# Design review: a minibinder for a Chryseobacterium META domain

The binder covers a surface of the Chryseobacterium META domain made of a short hydrophobic strand, its flanking loops and the polar face of a nearby helix. All structures and binding changes here are computed, not measured.

Target sequence: MIYLCFCLCIGCASVNGTEQHIHRQWMLVSYKDFPKEDLMNSKAEINLTKISDAGKIAGTAFMGCNRMFFNAEIKSKKRIEISGLGSTLMACEKMELESQFSKDFEKMKNFVIEGHFLTLYDEKGNKIKFVAADWD

Starting design, an 85-residue minibinder: QEYEVIYAQFSSEKLSEIKELLAKIAKKLKEEGIKNLYIRIRPEEGEKPKYYLLYKNGKLLLKKEKEEDVSFEELVEFLKEFLKQ

Computed backbone of the complex, before any changes:
């Protein structure tokens, strides 16, 4: 039993490496020129914890107003594919963060996890940076 | 107030454009003293909306009904028409 769990953990070490570390709720802490306080006050986040039956991430995002939904697939240690972005349509007083995020999010093709930080990159080097919600 | 939240899957650029228009609408309504605004798009049996509903403090302000699925262009024109009022 322990050795079977260890063997699965060795296979899961690849999963416990990049994929398990990424399957968290992530709070937005850096994006474009948005003040960090505004990001924190809006409780801007993505949630990568749910895995669909097809084995892809069934993701959600919240940037202050509408609930957003997407699919994500980890392609390698550094590569992510984000697709199928959808959104509810409500009008809120502050929509700029959500609007810009909707434009940029599916362009993110690469990721790096450093401790409790997740950084997404597009092909131009533009960054979206998060901190794990469960990090004290 | 009655809310029906629906979602739309458009390209990222189109979705961003719609959200920019929604932000302008929200600002305009706040300047007019309107505290609650909800744009309700309810799909009939399906994923795509067939009408738009706009409420102010629980009162219906606008209903636009379509026989076909609402396109991105139609949604944009609806939002722009609202901004002109």
């Amino acid at each position: 039993m322990i050795y079977l769990c260890f063997c699965l953990c060795i296979g899961c070490a690849s999963v416990n490496g990049t994929e398990q570390h990424i399957h968290r709720q992530w709070m937005l802490v850096s994006y474009k020129d948005f003040p960090k306080e505004d990001l924190m006050n809006s409780k801007a986040e993505i949630n990568l914890t749910k895995i669909s039956d097809a084995g892809k991430i069934a993701g959600t995002a919240f940037m202050g107003c509408n609930r957003m939904f997407f699919n994500a697939e980890i392609k390698s240690k550094k590569r992510i594919e984000i697709s199928g972005l959808g959104s509810t349509l409500m009008a809120c007083e502050k929509m700029e963060l959500e609007s810009q995020f909707s434009k940029d999010f599916e362009k993110m093709k690469n990721f790096v996890i450093e401790g409790h930080f997740l950084t997404l990159y597009d092909e131009k080097g533009n960054k979206i940076k998060f901190v794990a919600a469960d990090w004290d | 107030q009655e809310y029906e939240v629906i979602y739309a899957q458009f390209s990222s650029e189109k979705l961003s454009e719609i959200k920019e228009l929604l932000a302008k609408i929200a600002k305009k309504l706040k300047e007019e003293g309107i505290k609650n605004l909800y744009i309700r798009i309810r799909p009939e049996e399906g994923e795509k909306p067939k009408y738009y509903l706009l409420y102010k403090n629980g009162k219906l302000l606008l209903k636009k009904e379509k026989e076909e699925d609402v396109s991105f262009e139609e949604l944009v024109e609806f939002l722009k028409e609202f901004l002109k009022q």

The binder's first helix lies across target residues from Leu85 to Lys107, while the loop before it runs beside target Ser87 and Thr88. Swaps always refer to the binder, and each trial is compared with the baseline, the best design so far.

## Trial 1: Val5Thr + Ser12Tyr

Binder loop residue Val5 rests on target Thr88. Ser12, in the first helix, hydrogen-bonds to target Glu106 and the Ser102 backbone. The predicted interface is worse than the baseline's, and the variant has no reliable placement. Tyrosine may be too bulky here, though either swap could be responsible.

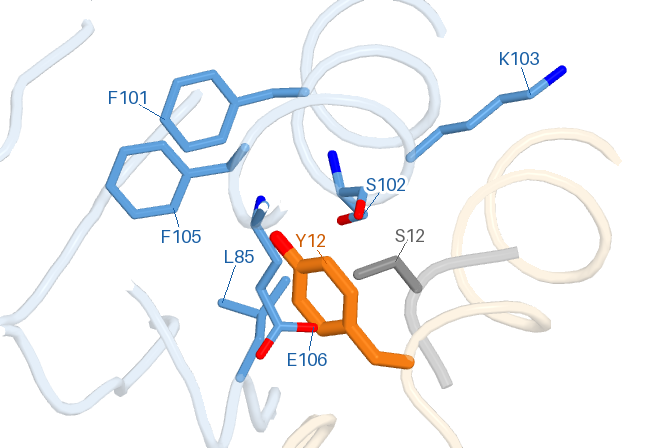
Ser12Tyr overlaid on the baseline pose near target Ser102, Lys103 and Glu106, with the old side chain gray, the new one orange and target residues blue. These views use one predicted model apiece and draw its polar contacts as dashes; a bond that most other predictions lack is treated as absent in the text.

## Trial 2: Lys19Thr + Leu22Tyr

In the binder's first helix, Lys19 forms a salt bridge with target Glu98, and Leu22 touches target Leu89, Ala91 and Met95. The swaps hurt predicted binding. No dependable complex emerges, but threonine lacks lysine's charge and reach, and tyrosine may fit the hydrophobic patch poorly.

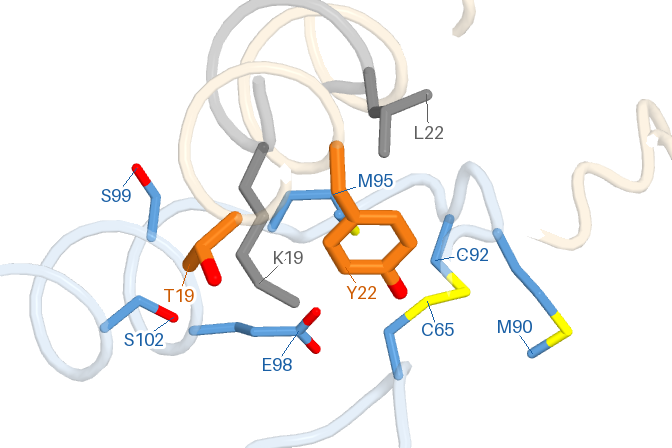
Lys19Thr + Leu22Tyr overlaid on the baseline pose near target Met90, Met95 and Glu98.

## Trial 3: Ser12Leu + Leu75Phe

Binder Ser12 sits against target Lys103, while Leu75, in the second helix, grazes target Leu89. The prediction is a worse binder. Its position on the target is uncertain, so crowding at position 12 remains only a possibility.

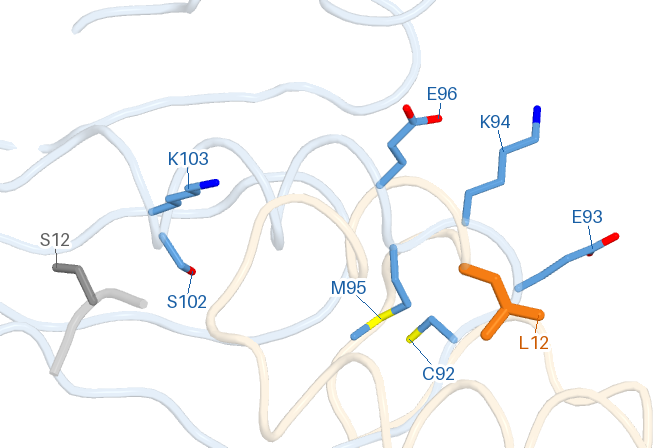
Ser12Leu overlaid on the baseline pose, with target Met95, Ser102 and Lys103.

## Trial 4: Glu20Asp + Ala26Ser

Along the binder's first helix, Glu20 brushes target Ser99 and Ala26 meets target Ala91 and Cys92. The computed interface falls below the baseline's, with no settled arrangement. A hydroxyl may suit that nonpolar contact poorly, and both replacements favor helix less.

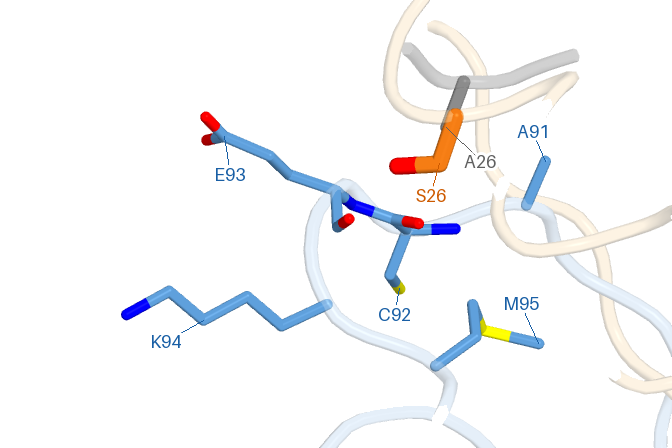
Ala26Ser overlaid on the baseline pose near target Ala91, Cys92 and Glu93.

## Trial 5: Tyr7Ser + Ile18Thr

Binder loop residue Tyr7 leans on target Thr88, and helix residue Ile18 just reaches target Leu89. This pair weakens modelled binding. New contacts cannot be assigned, although both swaps remove hydrophobic surface that could help seat the binder.

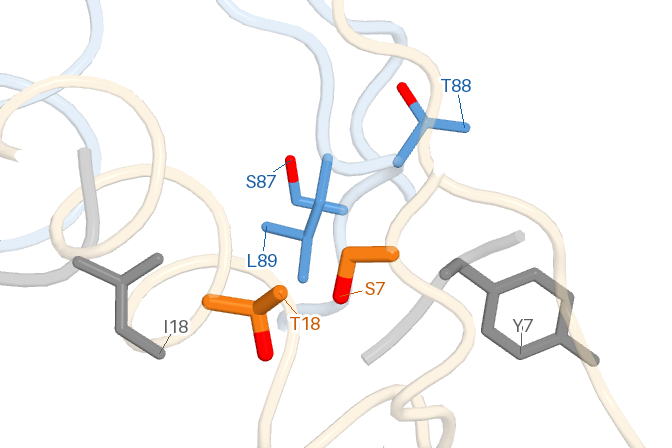
Tyr7Ser + Ile18Thr overlaid on the baseline pose beside target Ser87, Thr88 and Leu89.

## Trial 6: Ser16Tyr + Ala26Ile

Binder helix residue Ser16 hydrogen-bonds to target Ser99, while Ala26 lies against target Ala91 and Cys92. A worse binder is expected, and its placement is unresolved. Tyrosine probably cannot reproduce serine's close hydrogen bonding, and beta-branched isoleucine may sit awkwardly in the helix.

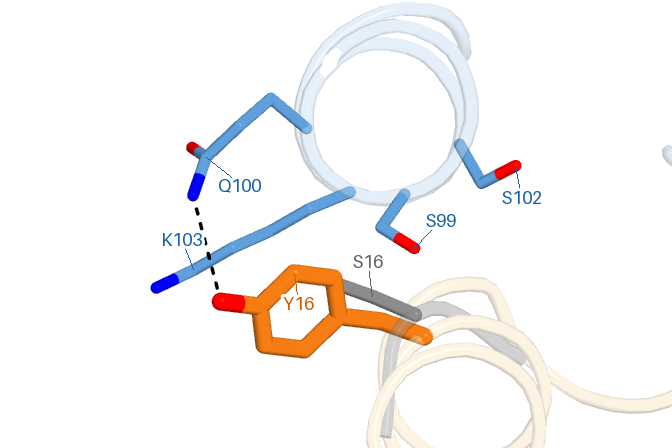
Ser16Tyr with target Ser99, Gln100, Ser102 and Lys103.

## Trial 7: Ser12Gly

Still in the starting design, binder Ser12 contacts Ser102, Lys103 and Glu106 on the target helix. The predicted interface with glycine is better, and this variant becomes the baseline.

Gly12 hydrogen-bonds to target Glu106 through its backbone. The other serine contacts disappear, as does binder Leu15's contact with target Ser102. This lone swap earns the credit, perhaps because the helices approach too closely to hold a side chain comfortably.

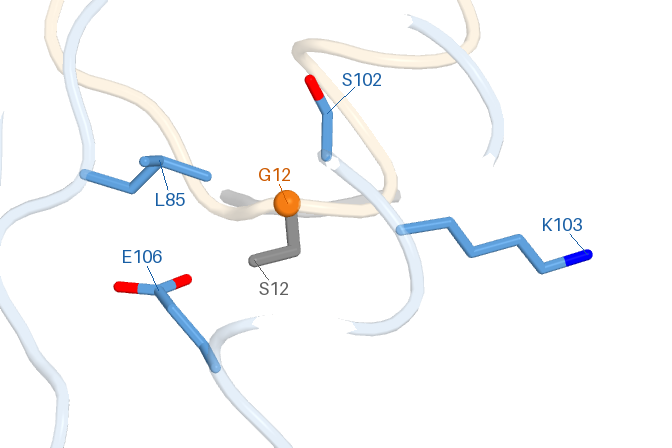
Ser12Gly with target Leu85, Ser102, Lys103 and Glu106.

## Trial 8: Ala26Leu + Leu61Tyr

Binder Ala26 now touches target Ala91, Cys92 and Glu93. Leu61, in the binder's third strand, has no consistent partner. The swaps help predicted binding greatly, and both carry forward.

Leu26 covers target Ala91 and Cys92, and Tyr61 reaches target Met90. Binder Ile6 gains packing and a backbone hydrogen bond with target Leu89, and binder Lys59 meets target Cys92, although binder Leu22 and Lys30 lose some packing. Fuller coverage of the hydrophobic strand plausibly explains the gain, which belongs to the pair.

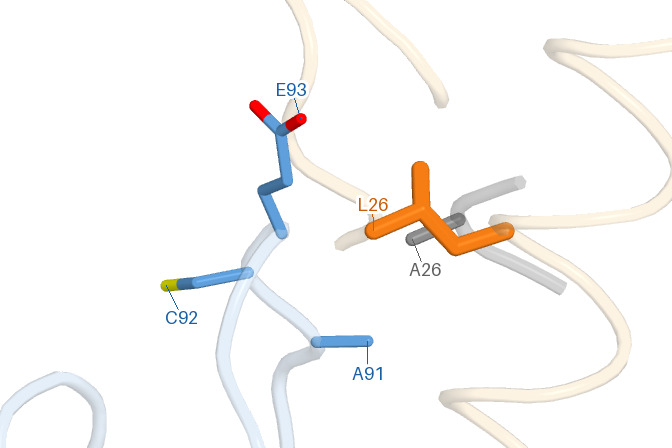
Ala26Leu with target Ala91, Cys92 and Glu93.

## Trial 9: Tyr7Gln + Lys30Tyr

Binder Tyr7 now rests on target Phe69, Gly86 and Ser87, and helix residue Lys30 forms a salt bridge with target Glu93. The prediction is a far worse binder, with no trustworthy pose. Tyrosine cannot replace the charge pairing, a plausible cost, though the loop swap may contribute.

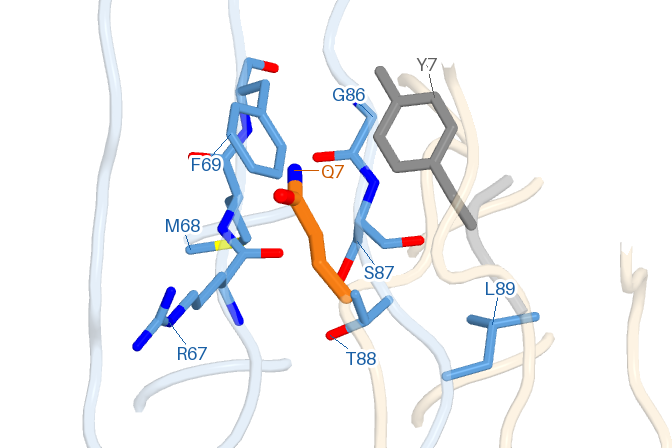
Tyr7Gln overlaid on the baseline pose near target Phe69, Gly86 and Ser87.

## Trial 10: Glu4Asp + Gly12Met

Binder loop residue Glu4 has no lasting target contact, while the Gly12 backbone bonds to target Glu106. The modelled interface is worse than the baseline's.

Asp4 stays unengaged. Met12 touches target Leu85 and Ser102, but the Glu106 bond goes, along with binder Glu13's salt bridge to target Lys107 and binder Leu15's contact with target Leu85. Methionine seems to gain packing at its neighbors' expense, consistent with limited room here.

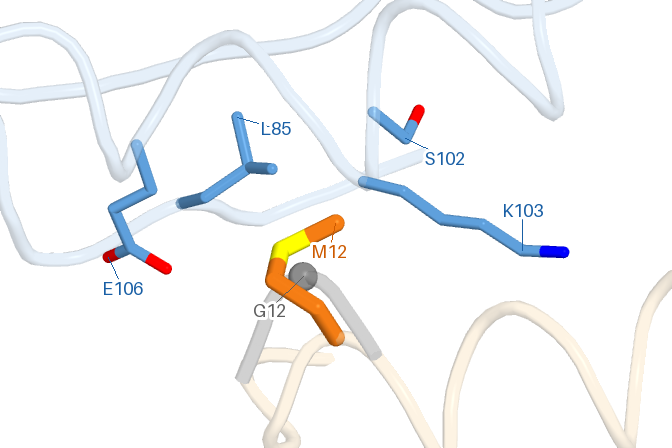
Gly12Met with target Leu85, Ser102, Lys103 and Glu106.

## Trial 11: Tyr7Glu + Leu15Val

Binder Tyr7 covers target Phe69, Gly86 and Ser87, and helix residue Leu15 spans target Leu85, Gly86 and Ser87. Together the swaps hurt predicted binding badly. Glu7 finds no stable partner, and Val15 retains only target Gly86. Valine may be too short to fill the space against this loop.

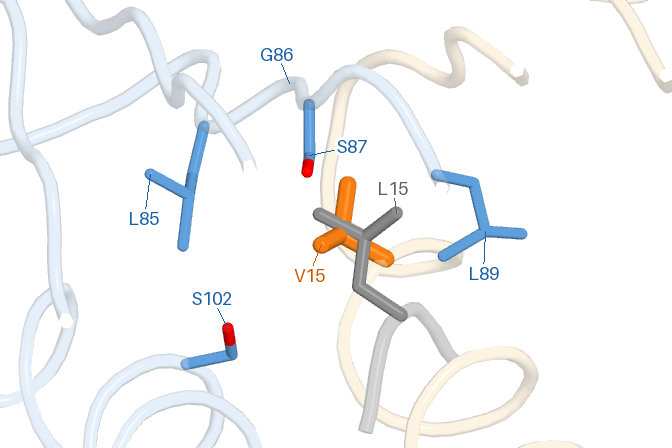
Leu15Val with target Leu85, Gly86 and Ser87.

## Trial 12: Tyr7Glu + Leu75Ile

Binder Tyr7 again starts against target Phe69, Gly86 and Ser87, with Leu75 at the fringe of target Leu89. The result is a better predicted binder, and both swaps enter the baseline.

Glu7 contacts target Phe69 and Thr88, Ile75 remains peripheral, and binder Leu22 picks up target Met90. These contacts do not clearly explain the gain. Since glutamate is acceptable here, Leu15Val is the likelier liability in trial 11.

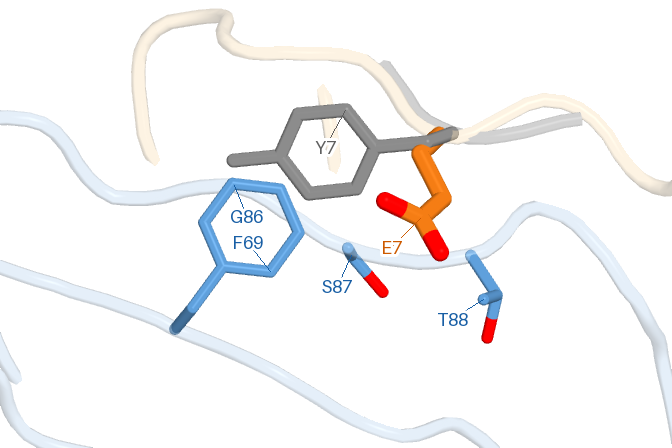
Tyr7Glu with target Phe69, Gly86, Ser87 and Thr88.

## Trial 13: Ala8Ser + Lys59Arg

Binder loop residue Ala8 pairs backbone to backbone with target Ser87, and strand residue Lys59 lies across target Met90 and Cys92. The computed interface is far worse than the baseline's. Ser8 keeps the backbone bond, while Arg59 holds only target Cys92. So modest a contact change leaves the large drop unexplained.

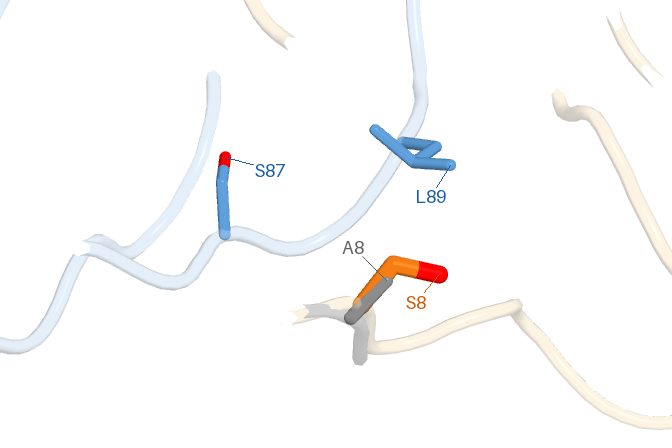
Ala8Ser with target Ser87 and Leu89.

## Trial 14: Leu15Ser + Leu26Ala

Binder Leu15 fits against target Leu85 through Ser87, and Leu26 against target Ala91 and Cys92. The swaps sharply weaken predicted binding, leaving no convincing placement. Shortening both leucines probably removes hydrophobic support toward each end of the helix.

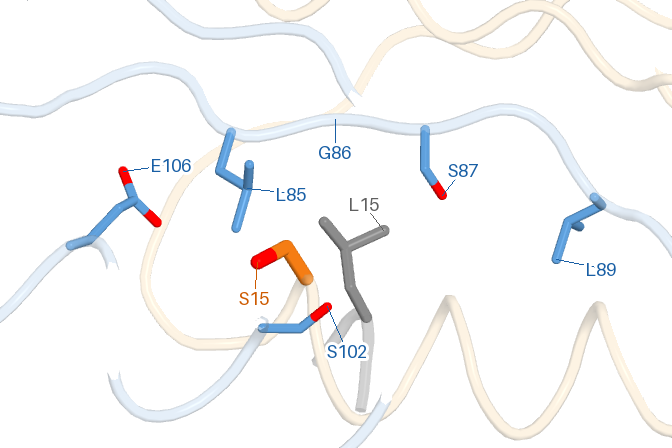
Leu15Ser with target Leu85, Gly86, Ser87 and Leu89.

## Trial 15: Val5Glu + Tyr61Gln

Binder Val5 only skims target Thr88 and Leu89, while Tyr61 rests on target Met90. A better binder is predicted, and both swaps are kept.

Glu5 forms a salt bridge with target Arg67 and touches target Thr88. Gln61 maintains the Met90 contact, so that contact needs no aromatic ring. Binder Ile6 loses its backbone bond to target Leu89. The new charge pair may outweigh this loss, though neither swap is tested alone.

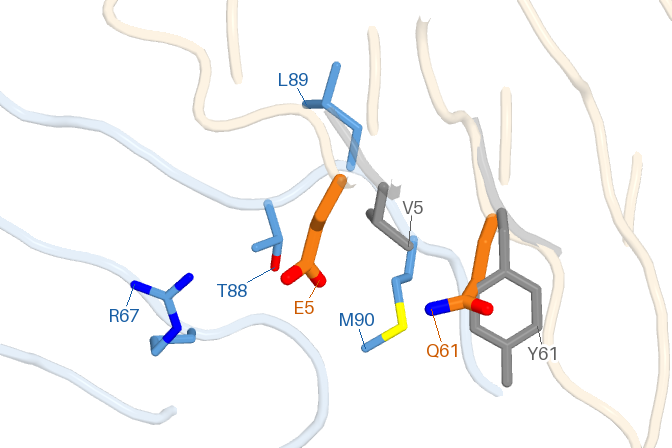
Val5Glu + Tyr61Gln with target Arg67, Thr88, Leu89 and Met90.

## Trial 16: Ile18Arg

Binder Ile18 now sits against target Leu89. With arginine, the predicted interface is far worse than the baseline's.

Arg18 scarcely reaches that leucine, and binder Ile6 and Leu62 stop packing against it. Binder Phe72 makes contact there and Ile6 regains its backbone bond, without making up the difference. A charged side chain probably disrupts the hydrophobic cluster around target Leu89.

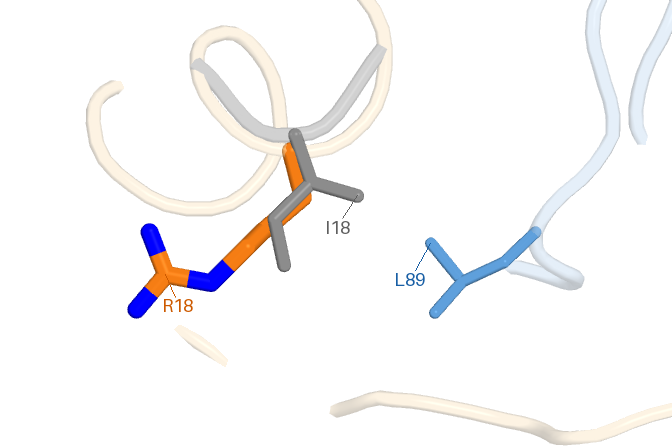
Ile18Arg with target Leu89.

## Trial 17: Gln9Asn + Leu60Ile

Binder loop residue Gln9 touches target Phe69 and hydrogen-bonds to the target Gly84 backbone. Strand residue Leu60 pairs its backbone with target Ala91. The swaps leave predicted binding about the same, so the baseline stands. The hydrogen bonds survive, and Asn9's loss of Phe69 may be offset by Ile60's new packing against Ala91.

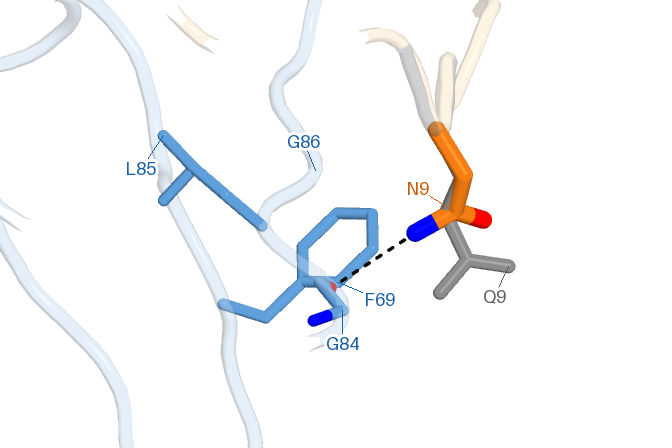
Gln9Asn with target Phe69, Gly84, Leu85 and Gly86.

## The best design

The design from trial 15 ranks highest, with predicted binding far better than the start's. It carries Val5Glu + Tyr7Glu + Ser12Gly + Ala26Leu + Leu61Gln + Leu75Ile.

Final sequence: QEYEEIEAQFSGEKLSEIKELLAKILKKLKEEGIKNLYIRIRPEEGEKPKYYLLYKNGKLQLKKEKEEDVSFEEIVEFLKEFLKQ

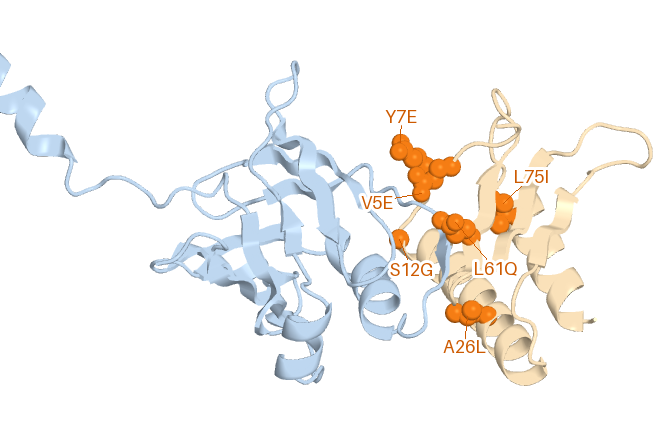
The whole final complex, with the target pale blue, the binder pale orange and side chains that differ from the start as orange spheres.

## What this target wants

The predictions favor hydrophobic cover over the target strand. Binder Ile6, Ala8, Ile18, Leu22 and Leu62 surround target Leu89, flanked by leucines at binder positions 15 and 26. Backbone hydrogen bonds align this region, joining binder Ala8, Leu62 and Leu60 to target Ser87, Leu89 and Ala91, respectively.

Against the target helix, the predictions prefer glycine at binder position 12, with a small hydrogen-bonding serine at 16. Around the rim, the best model matches charges: binder Glu5 and Glu7 with target Arg67, Lys19 with target Glu98, Glu20 with target Lys103, and Lys30 with target Glu93. Binder position 61 can reach target Met90 with glutamine or tyrosine.

The clearest swap to avoid is arginine at binder position 18. Paired swaps give less certain warnings against bulk at 12 or 16, shorter side chains at 15, removal of the lysines at 19 or 30, and Ala8Ser + Lys59Arg. Overall, the predictions favor a nonpolar center, small side chains where the helices meet, and complementary charges at the edges.